The surface this antibody fragment covers on its target, an MPN domain-containing protein from Rubrobacteraceae, runs from a helix across valine-rich strands to a loop near the N-terminus. Charged side chains are scattered among the hydrophobic ones.

Target sequence: MAHRPLRKGLSGFEAVLVIPESLLDGILASARSGAPREVCGWLAGEGGRVERIYAVPNVAESGFRMHPEAQLSTMREIREASLDLVGTYHSHPRTPARPSVRDLQLGSYPDCLHLIVSLVEPAVRAFRISGGTVRDVEVVVE

Starting heavy-chain and light-chain variable domains: VH: EVKLLESGGGLVKPGGSLKLSCTASGIYFNILRMSWVRQIPEKRLEWVASIDAEGNTYYPDSVAGRFTISRDNVRNILYLQMSSLRSEDTALYYCARNVFLNYWGQGTLVTVSS VL: DIVMTQAAFSNPVTLGTSASISCRSTKSLLDSDGINQLYWYLQKPGQSPQLLIYQNSHRFSGVPNRFSSSGSGTDFTLRISRVEAEDVGVYYCAQSLQLPLTFGGGTKLEIK

This is the structural model for those sequences.
């Protein structure tokens, strides 16, 4: 049995990603269907709360790269639905839910939250990426 | 649907030990922060312990060194090992899900009395 | 520790009218992202607490829109428009800006 003392300097939370269980189930189902390739897309809603997901075809053989025209068309759909971009999601079929070196390119979206789902453990994690720095984001499933 | 069910409460003497369990439904247990919160006889709510998805644990000074939170991510069970119990630990103990404490169980009663 | 203070009882209200429940903290709950880390819970008689409002502005899933929270920093108010009989219970505010997480003492909603 291990006891850990109260950690000095911890605040209550960093940023939080809130996602309905049904949407998270859908992302995981997509990840399973797309394995061994990564799946990806957008998270749309308000602030850190996800209201809709938009799948985008992955054109990379390893890692993920959103299909450029589908990326643009789904962004248009988000705007037409009067939603904000909350962030991205992508899958790791064979590695844990942590950003790879390649995933650090998501630093181009410093205001976005980035959800990574894995088919191994841990299964779901979220991050904010800015300037090569990765910060954990709490996930709340509602 | 989210269901949390606590068990393991009972009557124990001061200085004794007790282990509480909370079973959780759903497939996302292992990615979520889980917490214990107790309701003291004056109807106050007091946070008691949290454990995050990476296994880091957090406690207030009132229970640090006496209580240990742990989790079994295969069976979806949250535990609270309580030792060196005192009369002021008498309370209804709830488990709660997520950092927001957005789902709570029904609680299990712990009574510490000589 | 951040102390959360509530009156033990609300002013009694007539069904169908509005109620307000106040909460005060000893430290500003506004975080570095400009979000108030203030939460509201309801404990109905014989039940466990349930989340109503998170981060002072968002209703949790299934919570009616007649519940809202206002204020910032150290002073917050939960407002219940058109109070119904099922709203009876004890309302707790809580902060999660820093550990330890702390709750107010609870305010019992009274109906005339």
């Amino acid at each position: 049995m291990a006891h850990r003392p109260l950690r000095k300097g911890l605040s209550g939370f960093e940023a939080v990603l809130v996602i309905p269980e049904s949407l998270l189930d859908g992302i995981l189902a997509s990840a399973r269907s797309g394995a061994p390739r990564e799946v990806c897309g957008w998270l749309a809603g308000e602030g850190g709360r996800v209201e809709r997901i938009y799948a985008v075809p992955n054109v990379a053989e390893s890692g993920f790269r959103m299909h450029p025209e589908a990326q643009l068309s789904t962004m248009r759909e988000i705007r037409e639905a009067s939603l904000d971009l909350v962030g991205t999601y992508h899958s790791h079929p064979r590695t844990p839910a942590r950003p790879s070196v390649r995933d650090l390119q998501l630093g181009s979206y410093p205001d976005c939250l980035h959800l990574i789902v894995s088919l191994v453990e841990p299964a779901v994690r979220a991050f904010r990426i800015s300037g090569g720095t990765v910060r954990d984001v709490e996930v709340v499933v509602e | 649907e989210v269901k949390l069910l606590e068990s393991g409460g009972g009557l124990v003497k001061p200085g004794g030990s007790l282990k509480l369990s909370c079973t959780a439904s759903g497939i996302y247990f292992n990615i979520l922060r889980m917490s214990w919160v107790r309701q003291i006889p004056e109807k106050r709510l007091e946070w008691v312990a949290s454990i995050d998805a990476e296994g880091n644990t957090y406690y207030p000074d009132s229970v640090a060194g006496r209580f240990t939170i742990s989790r079994d991510n295969v069976r979806n069970i949250l535990y609270l090992q309580m030792s060196s119990l005192r009369s002021e630990d008498t309370a209804l103990y709830y488990c709660a899900r997520n950092v927001f404490l957005n789902y709570w169980g029904q609680g299990t009663l712990v009574t510490v009395s000589s | 520790d951040i102390v959360m203070t509530q009156a033990a009882f609300s002013n009694p209200v007539t069904l169908g009218t509005s109620a307000s429940i106040s909460c005060r903290s000893t430290k500003s709950l506004l975080d570095s992202d400009g979000i108030n880390q203030l939460y509201w819970y309801l404990q109905k008689p014989g039940q466990s607490p349930q989340l109503l409002i998170y981060q002072n502005s968002h209703r949790f899933s299934g919570v009616p829109n007649r519940f809202s929270s206002s204020g910032s920093g150290t002073d917050f108010t939960l407002r219940i428009s058109r109070v119904e009989a099922e709203d009876v219970g004890v309302y707790y505010c809580a902060q999660s800006l820093q550990l330890p997480l702390t709750f107010g003492g609870g305010t019992k909603l009274e109906i005339k």

Every structure and effect on binding here comes from a model that predicts the complex and scores its interface, with nothing measured. Each variant is made from the best design so far, called the template. Numbering is sequential along each chain, without an antibody numbering scheme.

## Variant 1: light-chain Leu99

Q: Light-chain Leu99, in CDR-L3, rests against target Leu6. What happens on changing leucine 99 to tryptophan?

A: Predicted affinity is essentially unchanged, so the starting design remains the template. The tryptophan meets target Gly9 instead, apparently trading one loop contact for a comparable one.

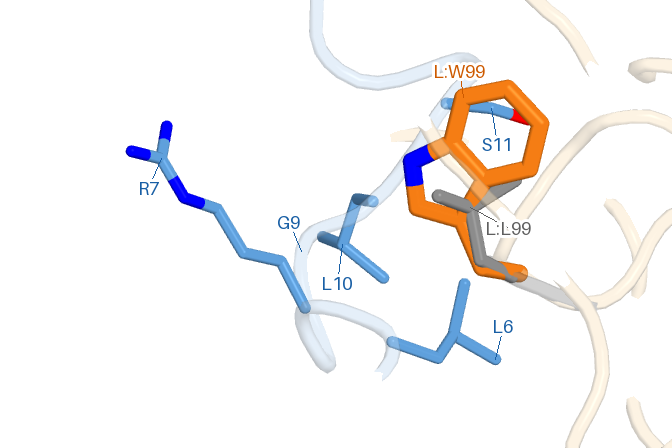
Light-chain leucine 99 to tryptophan, with the old side chain in gray, the new one in orange and target residues, including Leu6 and Gly9, in blue. These views use one predicted model apiece and draw its polar contacts as dashes; the discussion ignores those that don't recur across predictions.

## Variant 2: light-chain Tyr39

Q: Light-chain Tyr39, in CDR-L1, has no consistent contact with the target. What comes of tyrosine 39 to arginine?

A: Computed binding goes up, and this becomes the template. The arginine has no consistent target contact either, but heavy-chain Val99 and Phe100 gain backbone hydrogen bonds to target Glu138, and heavy-chain Asn98 settles against it. Losses include the salt bridge from heavy-chain Arg33 to that glutamate. The benefit is probably indirect, through the seating of CDR-H3.

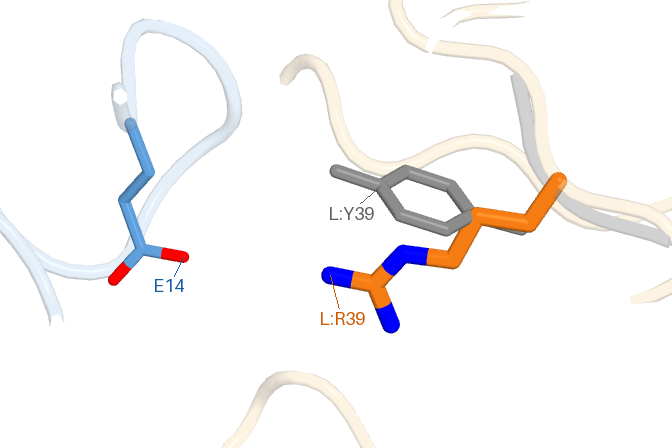
Light-chain tyrosine 39 to arginine near target Glu14, with the old binder overlaid on the new pose.

## Variant 3: heavy-chain Ile27 and Leu32

Q: In CDR-H1, heavy-chain Ile27 grazes target Glu21 and Asp25, while heavy-chain Leu32 grazes target Val139 and Val141. How does isoleucine 27 to leucine fare alongside leucine 32 to arginine?

A: The pair is inferior by the score. The arginine hydrogen-bonds to the backbone of target Val141, but the binder shifts and CDR-H3 loses its backbone bonds to target Glu138. That loss may outweigh the gain, though neither edit can be singled out.

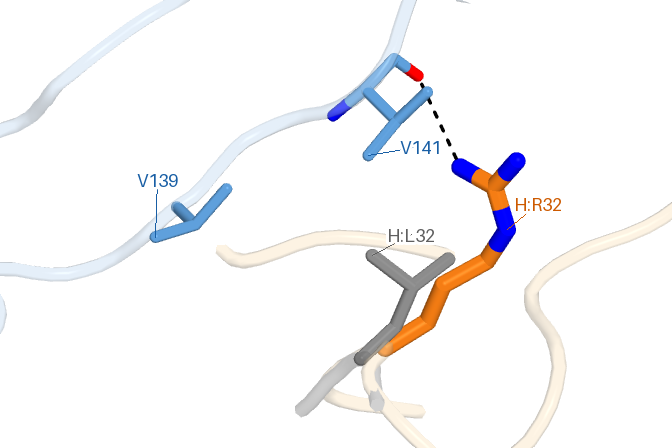
Heavy-chain leucine 32 to arginine, with target Val139 and Val141.

## Variant 4: heavy-chain Asn98

Q: Heavy-chain Asn98, in CDR-H3, lies against target Glu138 and Val140. What does asparagine 98 to arginine do?

A: Predicted affinity falls sharply, and the model cannot place the binder reliably. Despite the nearby glutamate, there may be too little room for a long, charged side chain.

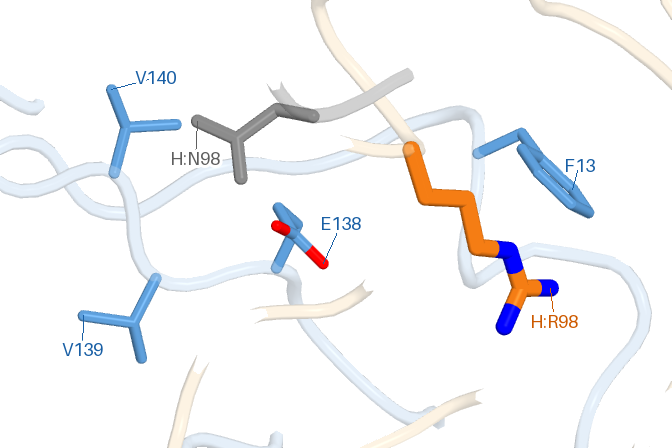
Heavy-chain asparagine 98 to arginine, beside target Glu138 and Val140.

## Variant 5: heavy-chain Glu54

Q: Heavy-chain Glu54, in CDR-H2, forms a salt bridge with target Arg98. What if the charge is reversed, glutamate 54 to lysine?

A: Computed binding goes down. The lysine pairs with target Asp136, the binder moves, and heavy-chain Val99 loses its backbone bond to target Glu138. The new salt bridge seems to come with a less favorable overall fit.

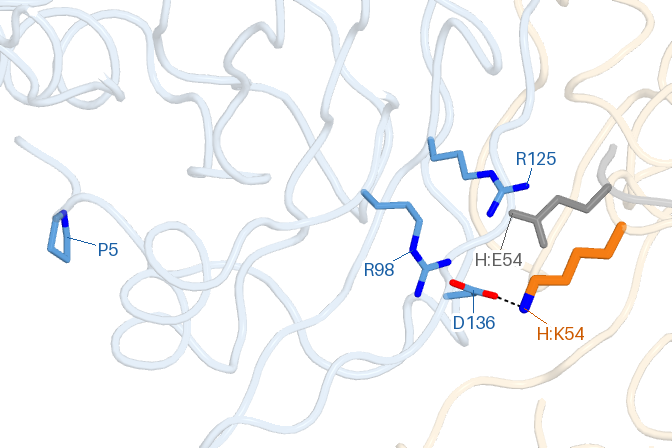
Heavy-chain glutamate 54 to lysine, among target Arg98, Arg125 and Asp136.

## Variant 6: light-chain Gln98 and Leu99

Q: Light-chain Gln98 has no lasting target contact, and light-chain Leu99 touches target Leu10 in this template. What follows from glutamine 98 to leucine plus leucine 99 to tyrosine?

A: Predicted affinity falls. The tyrosine lies against target Phe13, but both CDR-H3 backbone bonds to target Glu138 disappear. Either edit could be unsettling the neighboring heavy-chain loop.

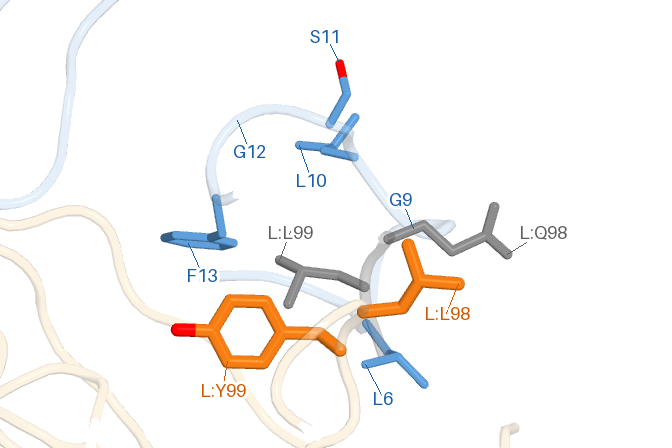
Light-chain glutamine 98 to leucine and leucine 99 to tyrosine, near target Leu10 and Phe13.

## Variant 7: heavy-chain Asn102

Q: Heavy-chain Asn102, in CDR-H3, sits against target Val140. What is the effect of asparagine 102 to alanine?

A: By the score, this variant is inferior. Alanine loses the contact, the pose changes, and heavy-chain Val99 gives up its backbone bond to target Glu138. The asparagine probably helps hold the loop against the strand.

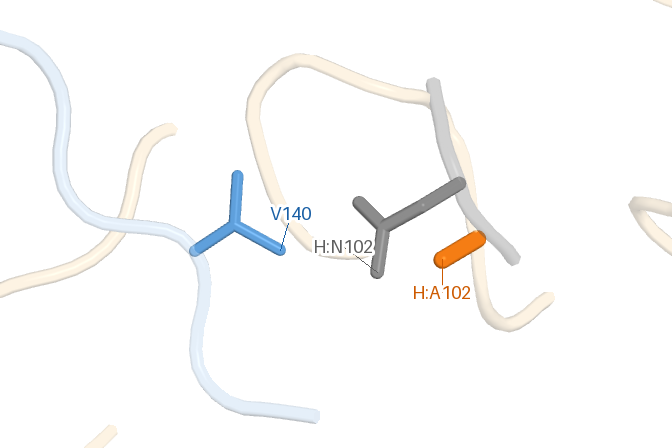
Heavy-chain asparagine 102 to alanine, with target Val140.

## Variant 8: heavy-chain Tyr28 and Tyr58

Q: Heavy-chain Tyr28, in CDR-H1, nestles among target Glu21, Leu24, Leu28 and Val141 and hydrogen-bonds to target Asp25. Heavy-chain Tyr58, in CDR-H2, touches target Leu10. What about tyrosine 28 to arginine with tyrosine 58 to lysine?

A: Computed binding goes down steeply. The arginine forms salt bridges with target Glu21 and Asp25, and the lysine meets target Leu6 and Phe13. These contacts apparently cannot replace aromatic packing against the leucines, although each edit's share is unknown.

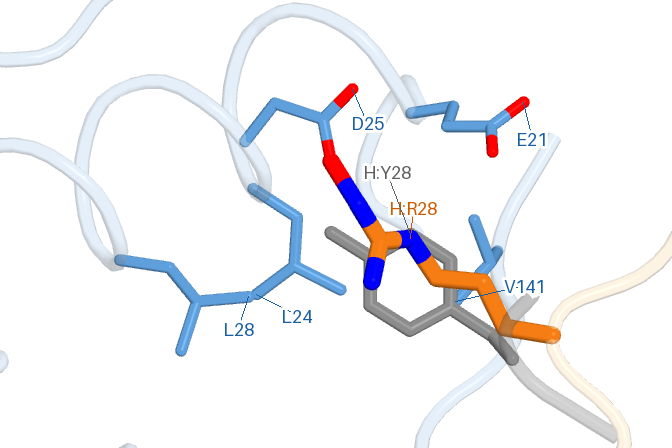
Heavy-chain tyrosine 28 to arginine, facing target Glu21, Leu24, Asp25 and Leu28.

## Variant 9: heavy-chain Tyr28

Q: With its ring against the target helix and a hydrogen bond to target Asp25, how does heavy-chain Tyr28 respond to a single edit, tyrosine 28 to valine?

A: The result is far inferior by the score, with no dependable pose. Valine is hydrophobic, but it is probably too short to fill the site, and its side chain cannot hydrogen-bond.

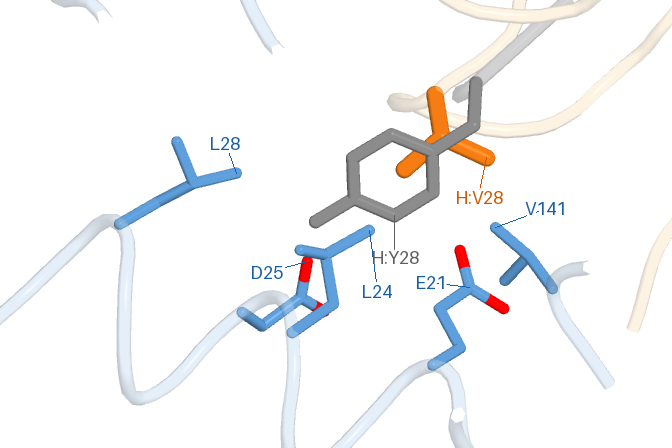
Heavy-chain tyrosine 28 to valine, with target Leu24, Asp25, Leu28 and Val141.

## Variant 10: heavy-chain Phe100

Q: Heavy-chain Phe100 covers target Val16 and Val140, while its backbone bonds to target Glu138. What happens with phenylalanine 100 to arginine?

A: Predicted affinity falls a long way, and no convincing complex emerges. The likely cost is replacing a nonpolar ring with a charge on a patch of valines.

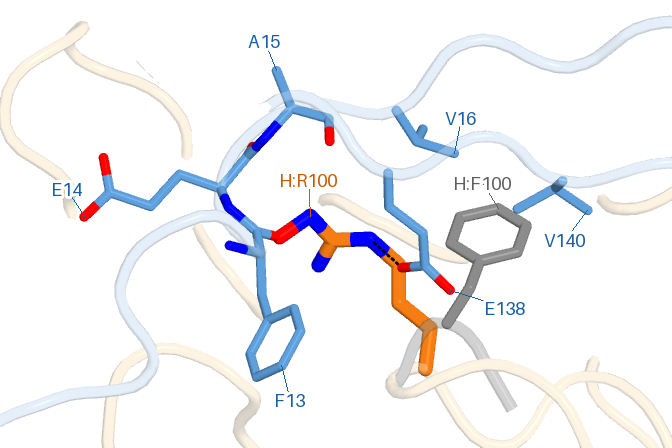
Heavy-chain phenylalanine 100 to arginine, near target Val16, Glu138 and Val140.

## Variant 11: heavy-chain Tyr58 and light-chain Leu99

Q: Both residues touch target Leu10. How does heavy-chain tyrosine 58 to phenylalanine combine with light-chain leucine 99 to arginine?

A: Computed binding goes down. The phenylalanine makes no regular contact, while the arginine hydrogen-bonds to the backbone of target Ser11 and leans on target Phe13. Neither position now holds target Leu10, which may explain the combined loss.

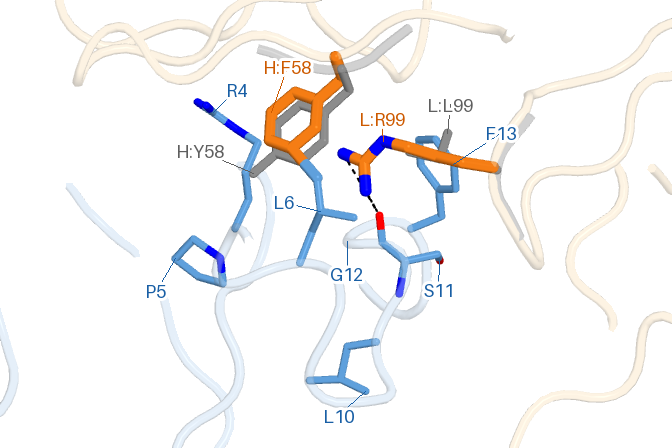
Heavy-chain tyrosine 58 to phenylalanine and light-chain leucine 99 to arginine, around target Leu10, Ser11 and Phe13.

## Variant 12: heavy-chain Tyr28

Q: Heavy-chain Tyr28 contacts both the acidic residues and the leucines of the target helix. What does tyrosine 28 to histidine bring?

A: Predicted affinity falls, though less than with valine. Histidine keeps the contact with target Glu21 and the hydrogen bond to target Asp25, but loses target Leu24, Leu28 and Val141. The site seems to reward both tyrosine's polar tip and its hydrophobic reach.

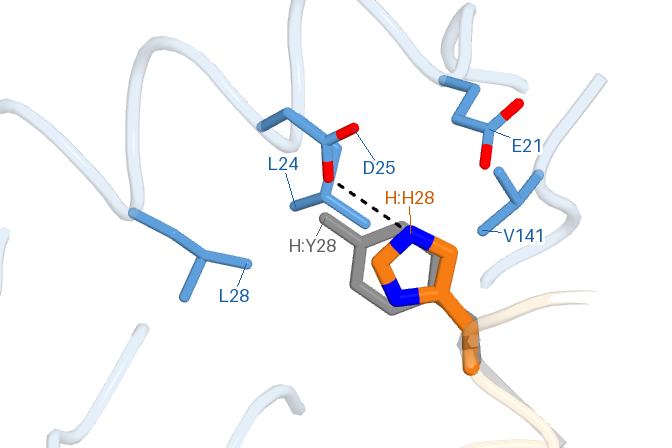
Heavy-chain tyrosine 28 to histidine, beside target Glu21, Leu24, Asp25 and Leu28.

## Variant 13: heavy-chain Thr57 and light-chain Phe60

Q: Heavy-chain Thr57, in CDR-H2, has no stable target partner, and light-chain Phe60, in CDR-L2, just brushes target Glu142. What results from threonine 57 to aspartate with phenylalanine 60 to tyrosine?

A: The pair is superior by the score, and both edits join light-chain Arg39 in the template. The aspartate forms a salt bridge with target Arg4, while the tyrosine skims target Val18, Val140 and Glu142. Heavy-chain Arg33 also gains a hydrogen bond to the backbone of target Ser11, and light-chain Leu101 reaches target Phe13. A better hold on the N-terminal loop is plausible, but the edits' contributions cannot be separated.

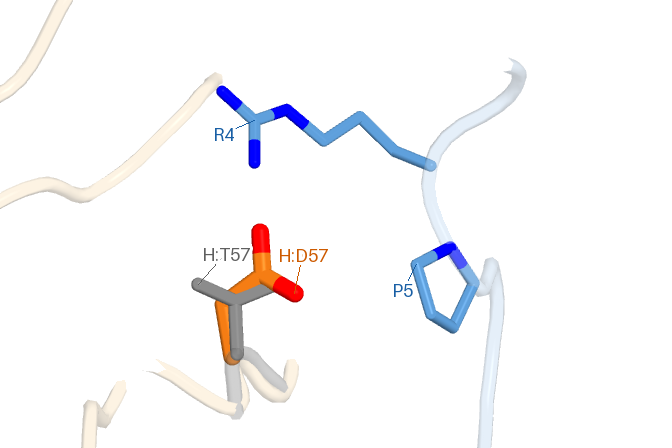
Heavy-chain threonine 57 to aspartate, with target Arg4 and Pro5.

## Variant 14: heavy-chain Asn98 and Asn102

Q: Heavy-chain Asn98 and Asn102 rest on target Glu138 and Val140, respectively. What comes of asparagine 98 to glycine together with asparagine 102 to aspartate?

A: Computed binding goes down heavily, leaving the binder's position uncertain. Glycine may loosen CDR-H3, and aspartate adds negative charge near an already acidic strand. Either or both could be responsible.

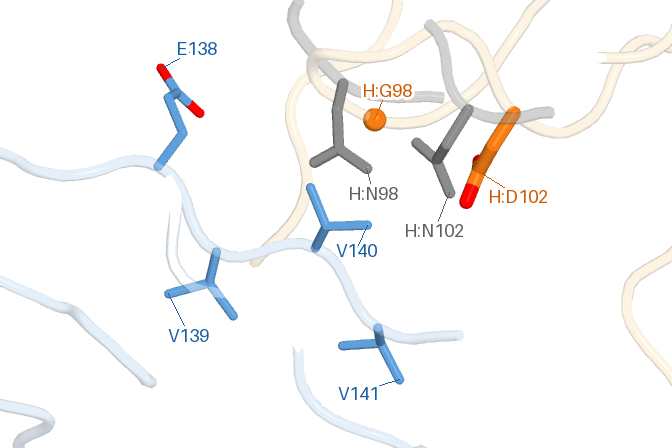
Heavy-chain asparagine 98 to glycine and asparagine 102 to aspartate, along target Glu138 through Val141.

## Variant 15: heavy-chain Glu54 and Phe100

Q: Heavy-chain Glu54 now pairs with target Arg98 and Arg125, and heavy-chain Phe100 still covers target Val16 and Val140. How do glutamate 54 to tryptophan and phenylalanine 100 to glutamine fare together?

A: They are far inferior by the score, and the model settles on no trustworthy pose. Removing a salt-bridging charge and a hydrophobic anchor at once is the probable cause, in unknown proportions.

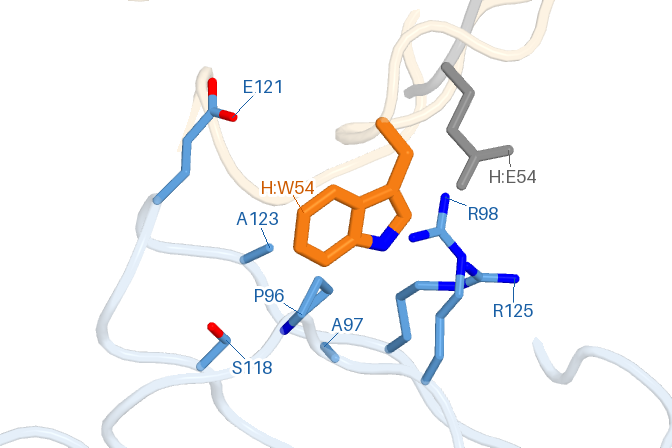
Heavy-chain glutamate 54 to tryptophan, near target Arg98 and Arg125.

## Variant 16: light-chain Tyr60

Q: Light-chain Tyr60 makes glancing contact with target Val18, Val140 and Glu142. What does tyrosine 60 to glutamate do?

A: Predicted affinity falls sharply. The new carboxylate sits close to target Glu142, and the binder shifts, parting heavy-chain Tyr58 from target Leu10 and heavy-chain Val99 from target Phe13. Charge repulsion at a lightly touching position appears able to disturb distant contacts.

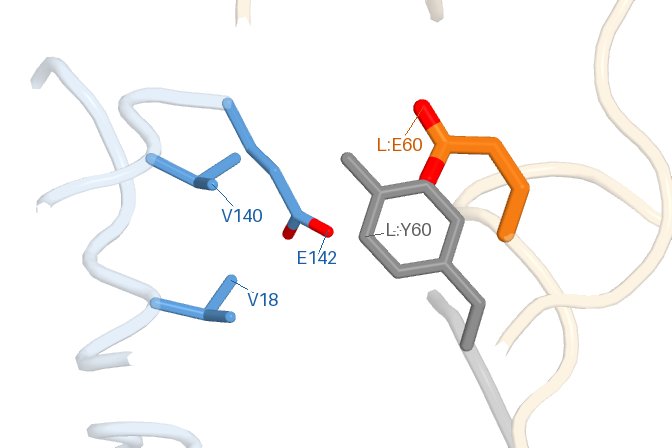
Light-chain tyrosine 60 to glutamate, with target Val18, Val140 and Glu142.

## Variant 17: light-chain Tyr54

Q: Light-chain Tyr54, a framework residue, lies against target Val16. What follows from tyrosine 54 to arginine?

A: Computed binding goes down. The arginine trades that packing for a hydrogen bond to the backbone of target Gly47, and CDR-H2 loses contacts with target Arg98 and Leu10. An aromatic ring probably suits the valine better.

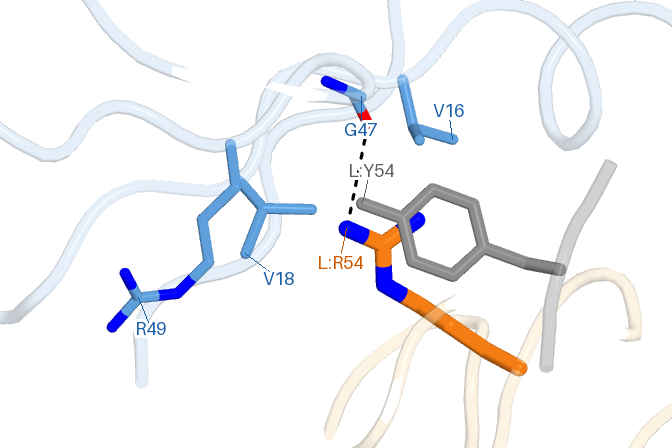
Light-chain tyrosine 54 to arginine, among target Val16, Gly47 and Arg49.

## What the predictions favor

The best design is variant 13, far superior to the start by the score and with a confidently predicted interface. It carries heavy-chain threonine 57 to aspartate, light-chain tyrosine 39 to arginine and light-chain phenylalanine 60 to tyrosine.

Final sequences: VH: EVKLLESGGGLVKPGGSLKLSCTASGIYFNILRMSWVRQIPEKRLEWVASIDAEGNDYYPDSVAGRFTISRDNVRNILYLQMSSLRSEDTALYYCARNVFLNYWGQGTLVTVSS VL: DIVMTQAAFSNPVTLGTSASISCRSTKSLLDSDGINQLRWYLQKPGQSPQLLIYQNSHRYSGVPNRFSSSGSGTDFTLRISRVEAEDVGVYYCAQSLQLPLTFGGGTKLEIK

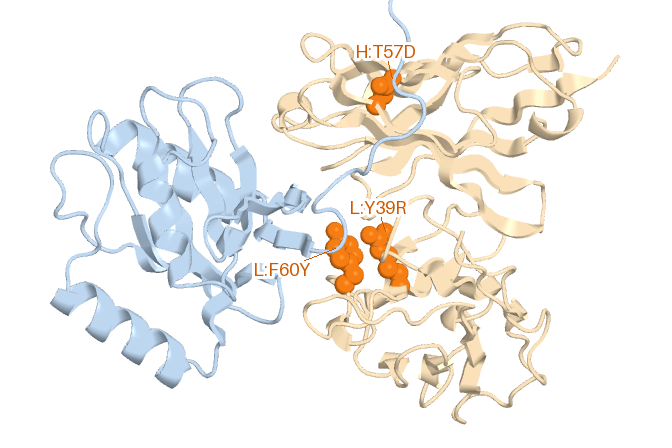
The final complex, with the target in pale blue, the binder in pale orange and side chains that differ from the start as orange spheres.

The predictions favor aromatic side chains on the hydrophobic patches: heavy-chain Tyr28 against the target helix, heavy-chain Phe100 over target Val16 and Val140, and light-chain Tyr54 on target Val16. They also favor CDR-H3 backbone bonds to target Glu138, with compact asparagines at heavy-chain 98 and 102 and, apparently indirectly, arginine at light-chain 39.

Around this core, the favored design puts acidic side chains at heavy-chain 54, facing target Arg98 and Arg125, and at heavy-chain 57, facing target Arg4. Heavy-chain Tyr58 and light-chain Leu99 pack around target Leu10.

The changes to avoid, by these predictions, are shrinking heavy-chain Tyr28, replacing the aromatic anchors with charges, crowding heavy-chain 98 and placing an acid beside target Glu142. A new salt bridge or hydrogen bond is unlikely to raise predicted affinity if it costs hydrophobic packing or unseats CDR-H3.